Scientist: An arginine just short of the target's C-terminus marks this site, where a nanobody meets a TonB C-terminal domain-containing protein from Fibrisoma montanum.

The target sequence is MAKPRDDKRPATTQPQLARAVIAHVTYPKVMAEGNYAGVVVVTFRIAEDSRVSQVTVHTANRKLNDELTGQLLGKKIQVPDLHPDDVCTVRLRFRH

The starting nanobody, numbered sequentially rather than by an antibody scheme, is DVQLVESGGGLVQPGGSLRLSCAASGDISGIERMGWYRQAPGKQRELVATIFSSGITDYADSVKGRFTISRDNAKNTVYLQMNSLRPEDTAVYYCNAIILRSGNILAPYWGQGTLVTVSS

Predicted structure:
């Protein structure tokens, strides 16, 4: 059976991926100081050495974006079936 | 709420050893990792050692080979064994815990700190 043409697509969020990313995350100081809670969406890639790269934090707050990027960039994450070219998406839920 | 209580600090000569304890109590379900930090006078608080719920550990370069973090799950206590102590290890040592609740990341909990002084 012929394989359909593949377009590169963002990787779907997996529970294992979310769990592995969350293990490296601490409630951001910027959010704690402002008494903010909620969901922050982060996208990134996992490089061939299994380290987080190309982190984008999708908020309007540059200090928050820089803080979370610093927490994740370069961290080693090993999750089955991840392809190095995939864009990974994780929803980080922060609660009081 | 979670409460963290550090103990075991004190005065020790260079080359000596101390063991710090951090007992966790209260609503301790969901602790994802616990860590030891230290803060010397006039300096920023720095990470010393981390133990994850998986059992994986990580250390600052300055303490590798000298300090060991460990956990006793029955007592909900994390330890920091500090060997070959040096004057530059003098600091207030703080324990913290990072907690997940139903997939939500909570602000970290901190202990009150315990003073370690390494001096002749």
């Amino acid at each position: 059976m012929a394989k359909p043409r593949d377009d590169k697509r963002p990787a779907t969020t997996q529970p294992q991926l979310a769990r592995a990313v969350i293990a490296h995350v601490t409630y951001p100081k910027v959010m704690a100081e402002g008494n903010y809670a909620g969901v922050v969406v982060v996208t990134f890639r996992i490089a061939e050495d299994s380290r987080v790269s190309q982190v984008t934090v999708h908020t309007a707050n540059r200090k928050l974006n820089d803080e979370l990027t610093g927490q994740l960039l370069g961290k080693k994450i090993q999750v089955p079936d991840l392809h190095p070219d995939d864009v990974c998406t994780v929803r980080l839920r922060f609660r009081h | 709420d979670v409460q963290l209580v550090e103990s075991g600090g004190g005065l020790v000569q260079p080359g000596g050893s101390l063991r710090l304890s951090c007992a966790a109590s209260g609503d301790i379900s969901g602790i994802e990792r616990m860590g030891w930090y230290r803060q010397a006078p006039g300096k920023q608080r720095e990470l010393v050692a981390t133990i994850f719920s998986s059992g994986i550990t990580d250390y600052a370069d300055s303490v590798k080979g000298r300090f060991t973090i460990s956990r006793d799950n029955a007592k909900n206590t994390v330890y920091l064994q500090m060997n070959s102590l040096r004057p530059e290890d003098t600091a207030v040592y703080y324990c913290n815990a990072i907690i997940l609740r139903s997939g939500n990341i909570l602000a970290p909990y901190w202990g009150q700190g315990t003073l370690v002084t390494v001096s002749s």

How do they meet?

Colleague: Every structure and binding effect here is predicted, not measured. In the binder's CDR3, I105 makes backbone hydrogen bonds with target R93 and R95 and rests against I22, V25, L92 and F94. In CDR1, R33 hydrogen-bonds to target A23, V25 and T26, while E32 forms a salt bridge with target R19.

Scientist: Does N104W, in CDR3, strengthen or weaken the complex?

Colleague: It is predicted to strengthen it, and becomes the incumbent. Asparagine touches only target R95, whereas tryptophan covers G38, V39, R93, F94 and R95, probably burying more surface. Binder A107 also gains a backbone hydrogen bond with target R95.

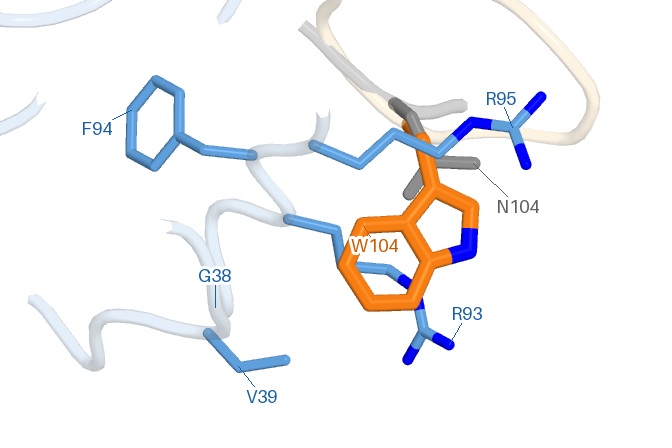
N104W with target G38, V39, R93, F94 and R95, showing the old side chain gray, the new one orange and target residues blue. Here and below, any dashes link polar atoms that lie close in one sampled model; the text goes by what most predictions agree on, which may be fewer bonds.

Scientist: How does R33H+G103L stack up against the incumbent?

Colleague: Far behind on predicted binding, with no reliable placement. Binder R33 had bonded to the backbone of target I22 and V25, which histidine may be too short to reach. CDR3's G103 had only grazed target R93, but either mutation could be responsible.

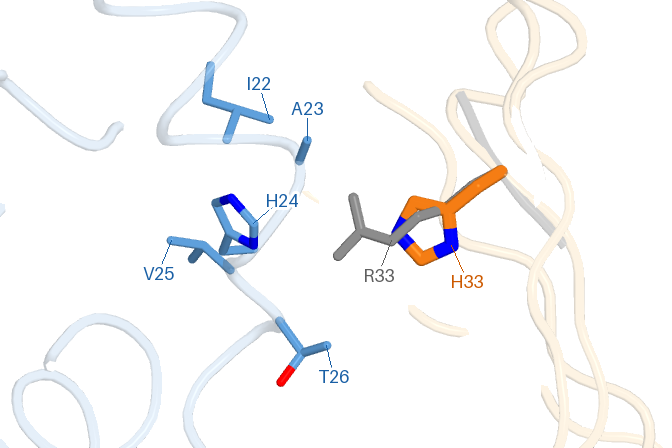
R33H overlaid on the earlier pose, with target I22 through T26.

Scientist: With R101Q+L106K in CDR3, is binding tightened or loosened?

Colleague: Seemingly neither, in the model, so the incumbent stays. Glutamine, like the arginine before it, just brushes target R95. Lysine trades leucine's packing against R95 for glancing contacts with target Y27, R95 and H96.

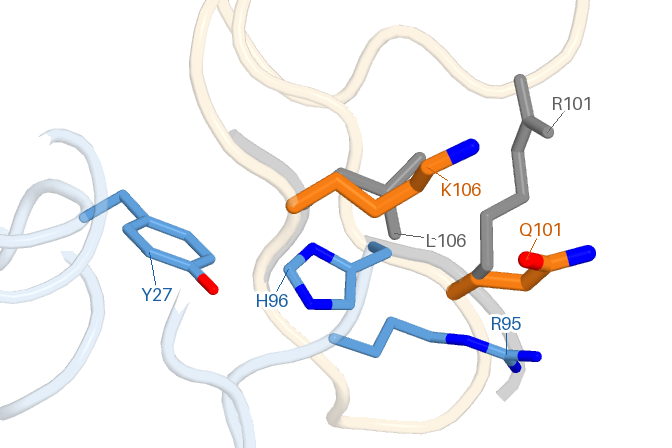
R101Q+L106K with target Y27, R95 and H96.

Scientist: In the model, does E32L tighten or loosen the complex?

Colleague: It loosens it greatly, leaving no dependable pose. This CDR1 glutamate only skims target A23 in the incumbent, so the contacts don't explain the loss. Its charge may matter near target R19, its partner in the starting design.

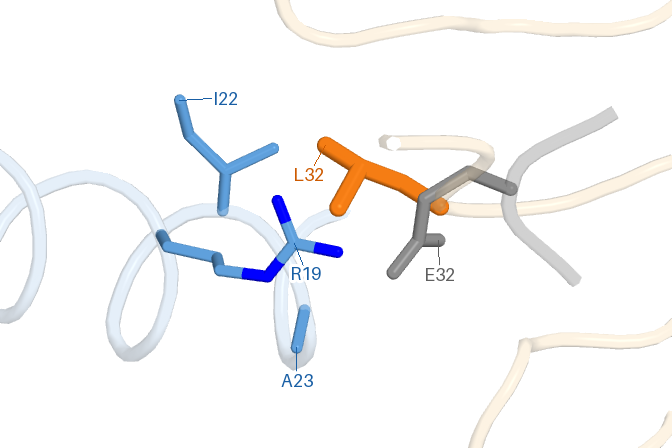
E32L with target R19, I22 and A23.

Scientist: Explain what L106R does to binding.

Colleague: It impairs predicted binding. Arginine keeps leucine's contact with target R95 and adds H96, but binder A107 loses its backbone bond to R95, and binder P108 leaves target Y27. A positive charge beside R95 might contribute, although lysine was tolerated alongside R101Q.

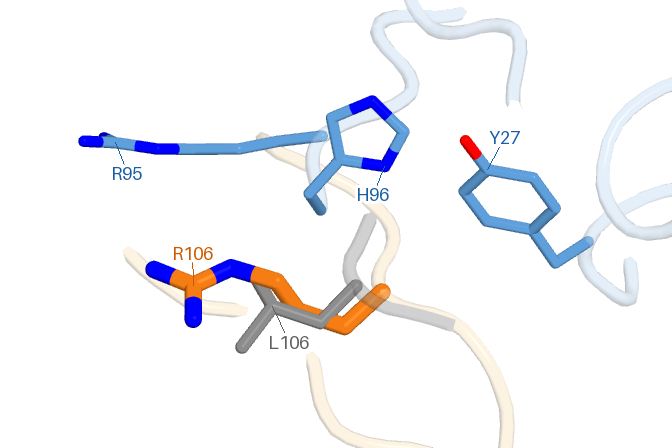
L106R with target Y27, R95 and H96.

Scientist: Does L100I+A107R, in CDR3, make this a weaker binder?

Colleague: No, a stronger one by prediction, and the new incumbent. Isoleucine sits against target I22 as leucine did. Arginine keeps alanine's contact with target Y27, gives up the backbone bond to R95, and reaches target A32, packing there and hydrogen-bonding to its backbone. That reach may help, though this round doesn't separate the two mutations.

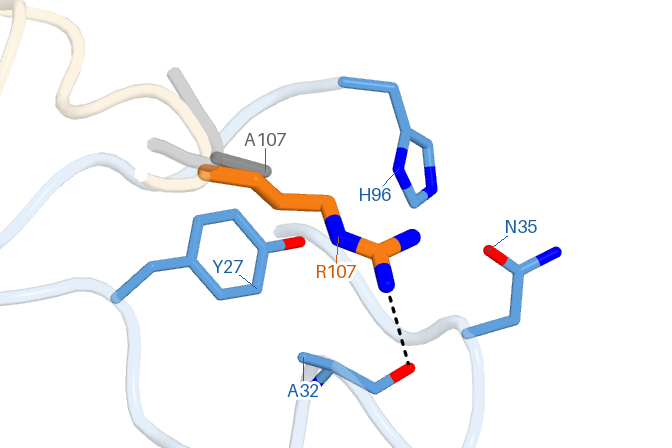
A107R with target Y27, A32, N35 and H96.

Scientist: Does W104L strengthen or weaken the complex?

Colleague: It weakens the modelled complex. Leucine still meets target R93 and R95 but loses F94, suggesting that tryptophan's broad ring covers this stretch better.

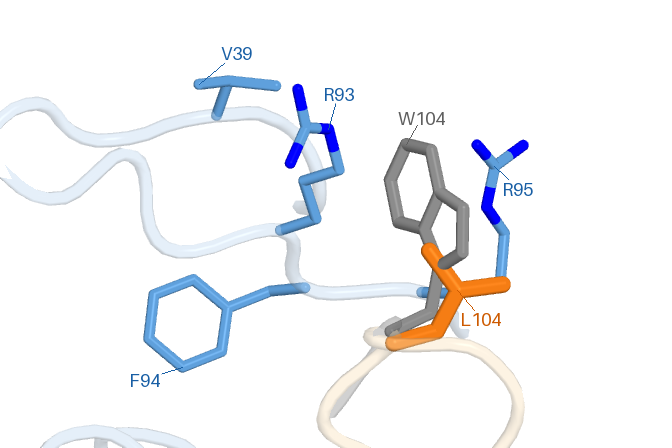
W104L with target V39, R93, F94 and R95.

Scientist: How does R33L+R107K compare with the incumbent?

Colleague: Its computed binding falls far behind, and its placement is uncertain. Leucine cannot make binder R33's hydrogen bonds to target T26 and the backbone of A23, H24 and V25. Lysine keeps the charge at 107 but may not reproduce arginine's fit against target Y27 and A32. Either or both could matter.

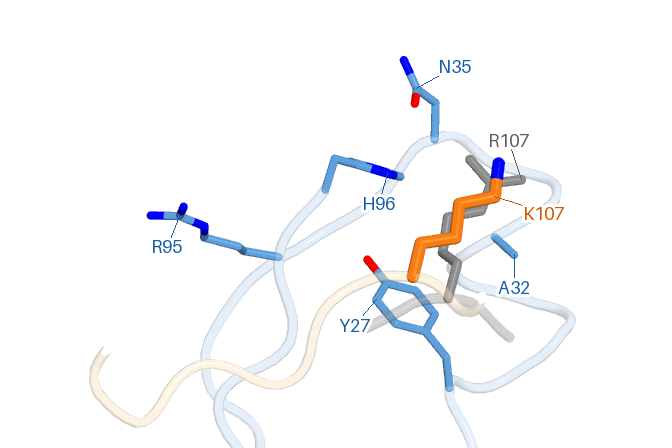
R107K with target Y27, A32, N35, R95 and H96.

Scientist: With I105T, is binding tightened or loosened?

Colleague: Much loosened, by the look of the prediction, and no trustworthy pose emerges. Isoleucine had nestled against target I22, V25 and F94, a hydrophobic patch that the smaller, polar threonine probably fills poorly.

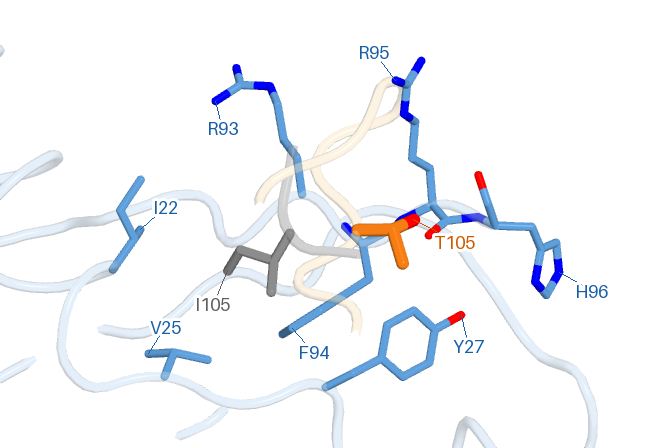
I105T overlaid on the earlier pose, with target I22, V25, Y27 and R93 through H96.

Scientist: Does I105E tighten or loosen the modelled complex?

Colleague: It loosens it severely, again without a reliable pose. Glutamate would put a charge among those same nonpolar side chains, where shedding its water is likely to be costly.

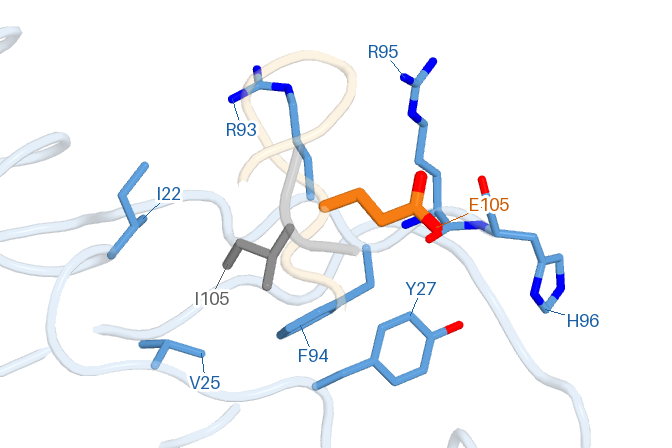
I105E overlaid on the earlier pose, with target I22, V25, Y27 and R93 through H96.

Scientist: What does R107M do to binding?

Colleague: It sharply impairs predicted binding, and the binder cannot be placed with confidence. Methionine lacks arginine's charge and cannot donate its hydrogen bond to the backbone of target A32. That is a partial explanation at best, since earlier designs manage with alanine here.

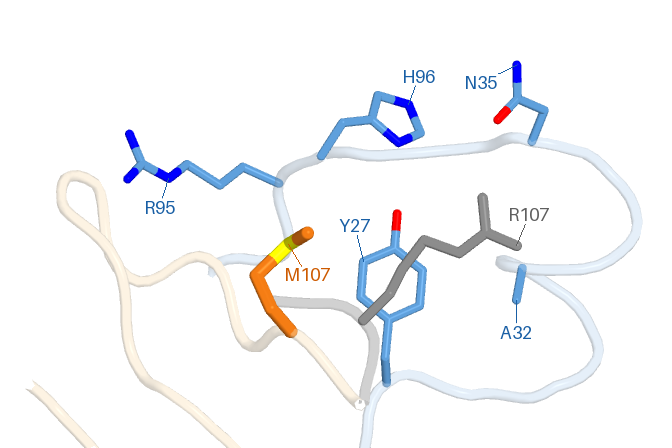
R107M overlaid on the earlier pose, with target Y27, A32, N35, R95 and H96.

Scientist: Does P108F, in CDR3, make this a weaker binder?

Colleague: Yes, far weaker in the prediction, and the pose changes. Proline rests on target T26, while phenylalanine meets V25, T26, Y27 and F94 and pairs its backbone with R93. It takes up several of binder I105's partners, so the bulky ring may not fit the original arrangement.

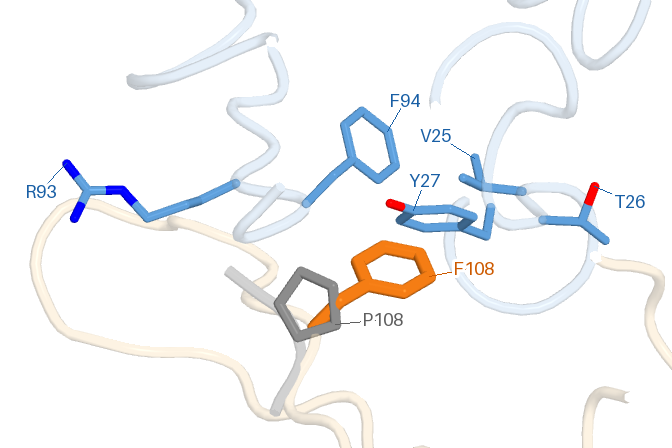
P108F with target V25, T26, Y27, R93 and F94, the old binder overlaid on the new pose.

Scientist: Does L106F strengthen or weaken the complex?

Colleague: It is expected to weaken it greatly, with no credible pose. Leucine had lain against target R95, and that contact doesn't explain why phenylalanine fares so badly.

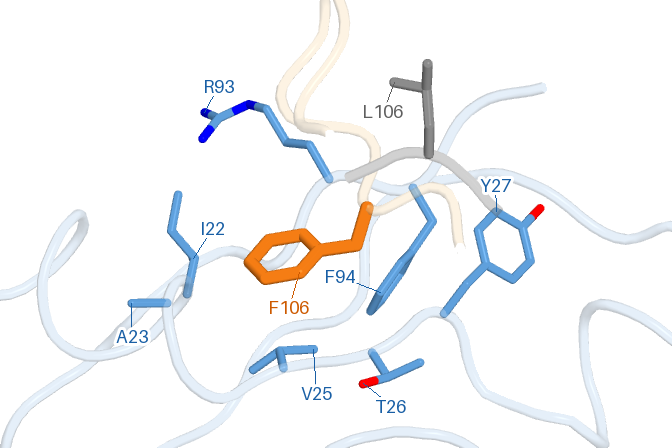
L106F overlaid on the earlier pose, with target I22, A23, V25, T26, Y27, R93 and F94.

Scientist: How does I98L+R101I, in CDR3, stack up?

Colleague: Far behind the incumbent on predicted binding, and in a different pose. Binder residue 98 moves from target T26 to V87, and residue 101 swaps a faint touch on target R95 for one on D86. Neither mutation can be singled out as the cause.

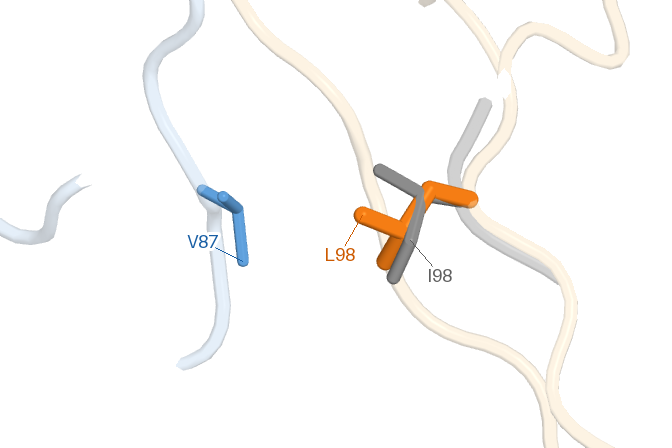
I98L with target V87, the old binder overlaid on the new pose.

Scientist: With G103F, is binding tightened or loosened?

Colleague: Greatly loosened, judging by the model, which finds no convincing placement. Glycine only brushes target I22 and R93. The loop may need its flexibility or its small size.

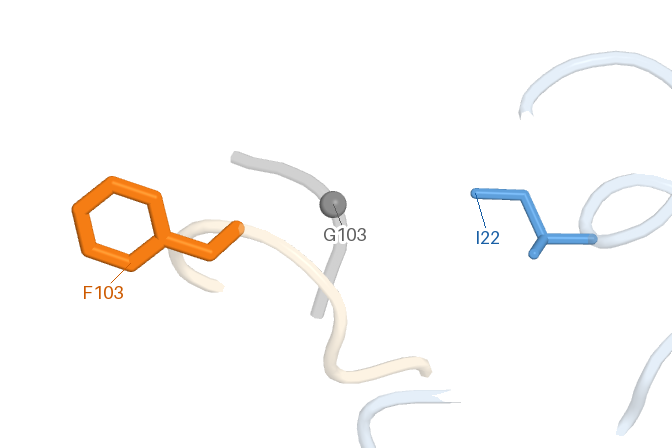
G103F overlaid on the earlier pose, with target I22.

Scientist: In the model, does L106Y tighten or loosen the complex?

Colleague: It tightens it, and this variant becomes the incumbent. Tyrosine keeps leucine's packing against target R95 and adds H96. Yet arginine also reached H96, and phenylalanine also has a ring, and both lost ground. A ring with a polar tip may suit this spot, but the contacts don't settle it.

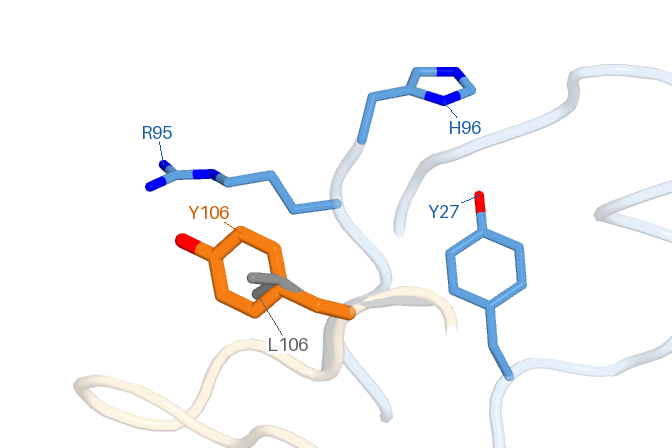
L106Y with target Y27, R95 and H96.

Scientist: Does I105F make this a weaker binder?

Colleague: Yes, much weaker by prediction, with no dependable pose. Phenylalanine is hydrophobic but may be too bulky to sit against target I22, V25 and F94 while keeping isoleucine's backbone bonds to R93 and R95.

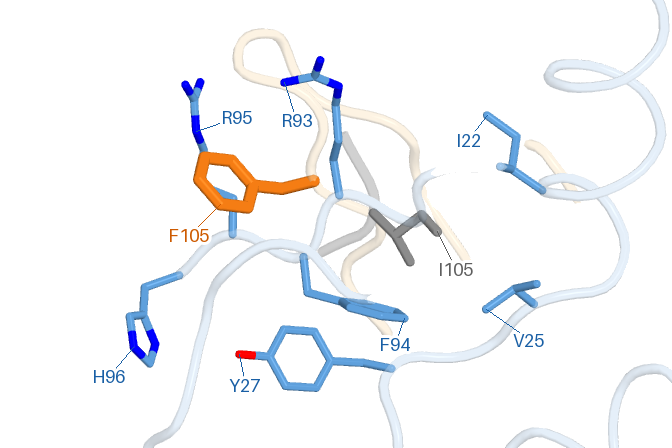
I105F overlaid on the earlier pose, with target I22, V25, Y27 and R93 through H96.

Scientist: Which design comes out best?

Colleague: The one carrying L100I+N104W+L106Y+A107R. Its predicted binding is far better than the starting design's, with moderate confidence in the interface.

Its sequence is DVQLVESGGGLVQPGGSLRLSCAASGDISGIERMGWYRQAPGKQRELVATIFSSGITDYADSVKGRFTISRDNAKNTVYLQMNSLRPEDTAVYYCNAIIIRSGWIYRPYWGQGTLVTVSS

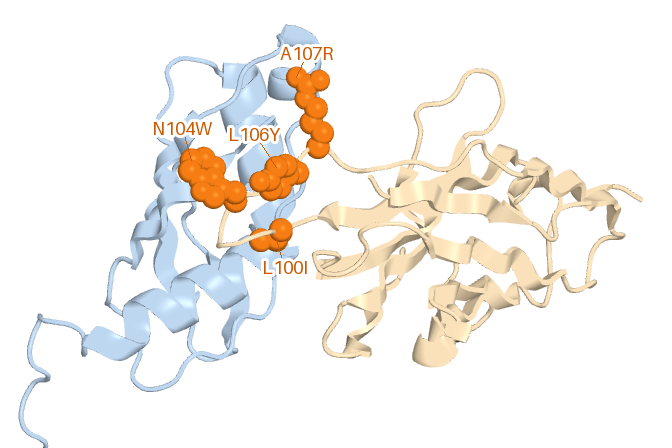
The final complex, with the target pale blue, the binder pale orange and side chains changed from the start as orange spheres.

Scientist: So what does this target want from a binder?

Colleague: The predictions favor a CDR3 that pairs its backbone with target R93 and R95, with isoleucine at binder position 105 against target I22, V25 and F94. On either side, they favor tryptophan at 104 across target R93 to R95, and tyrosine at 106 against R95 and H96.

They also favor long hydrogen-bond donors. In the final model, binder R107 lies against target Y27 and A32 and bonds to N35 and H96. Binder R33 bonds along target A23 to T26, though it is never mutated alone.

They argue against threonine, glutamate or phenylalanine at binder 105, leucine at 32 or 104, arginine or phenylalanine at 106, methionine at 107, and a bulky ring replacing G103 or P108. Added hydrophobic bulk seems to help only where it fits the existing pose.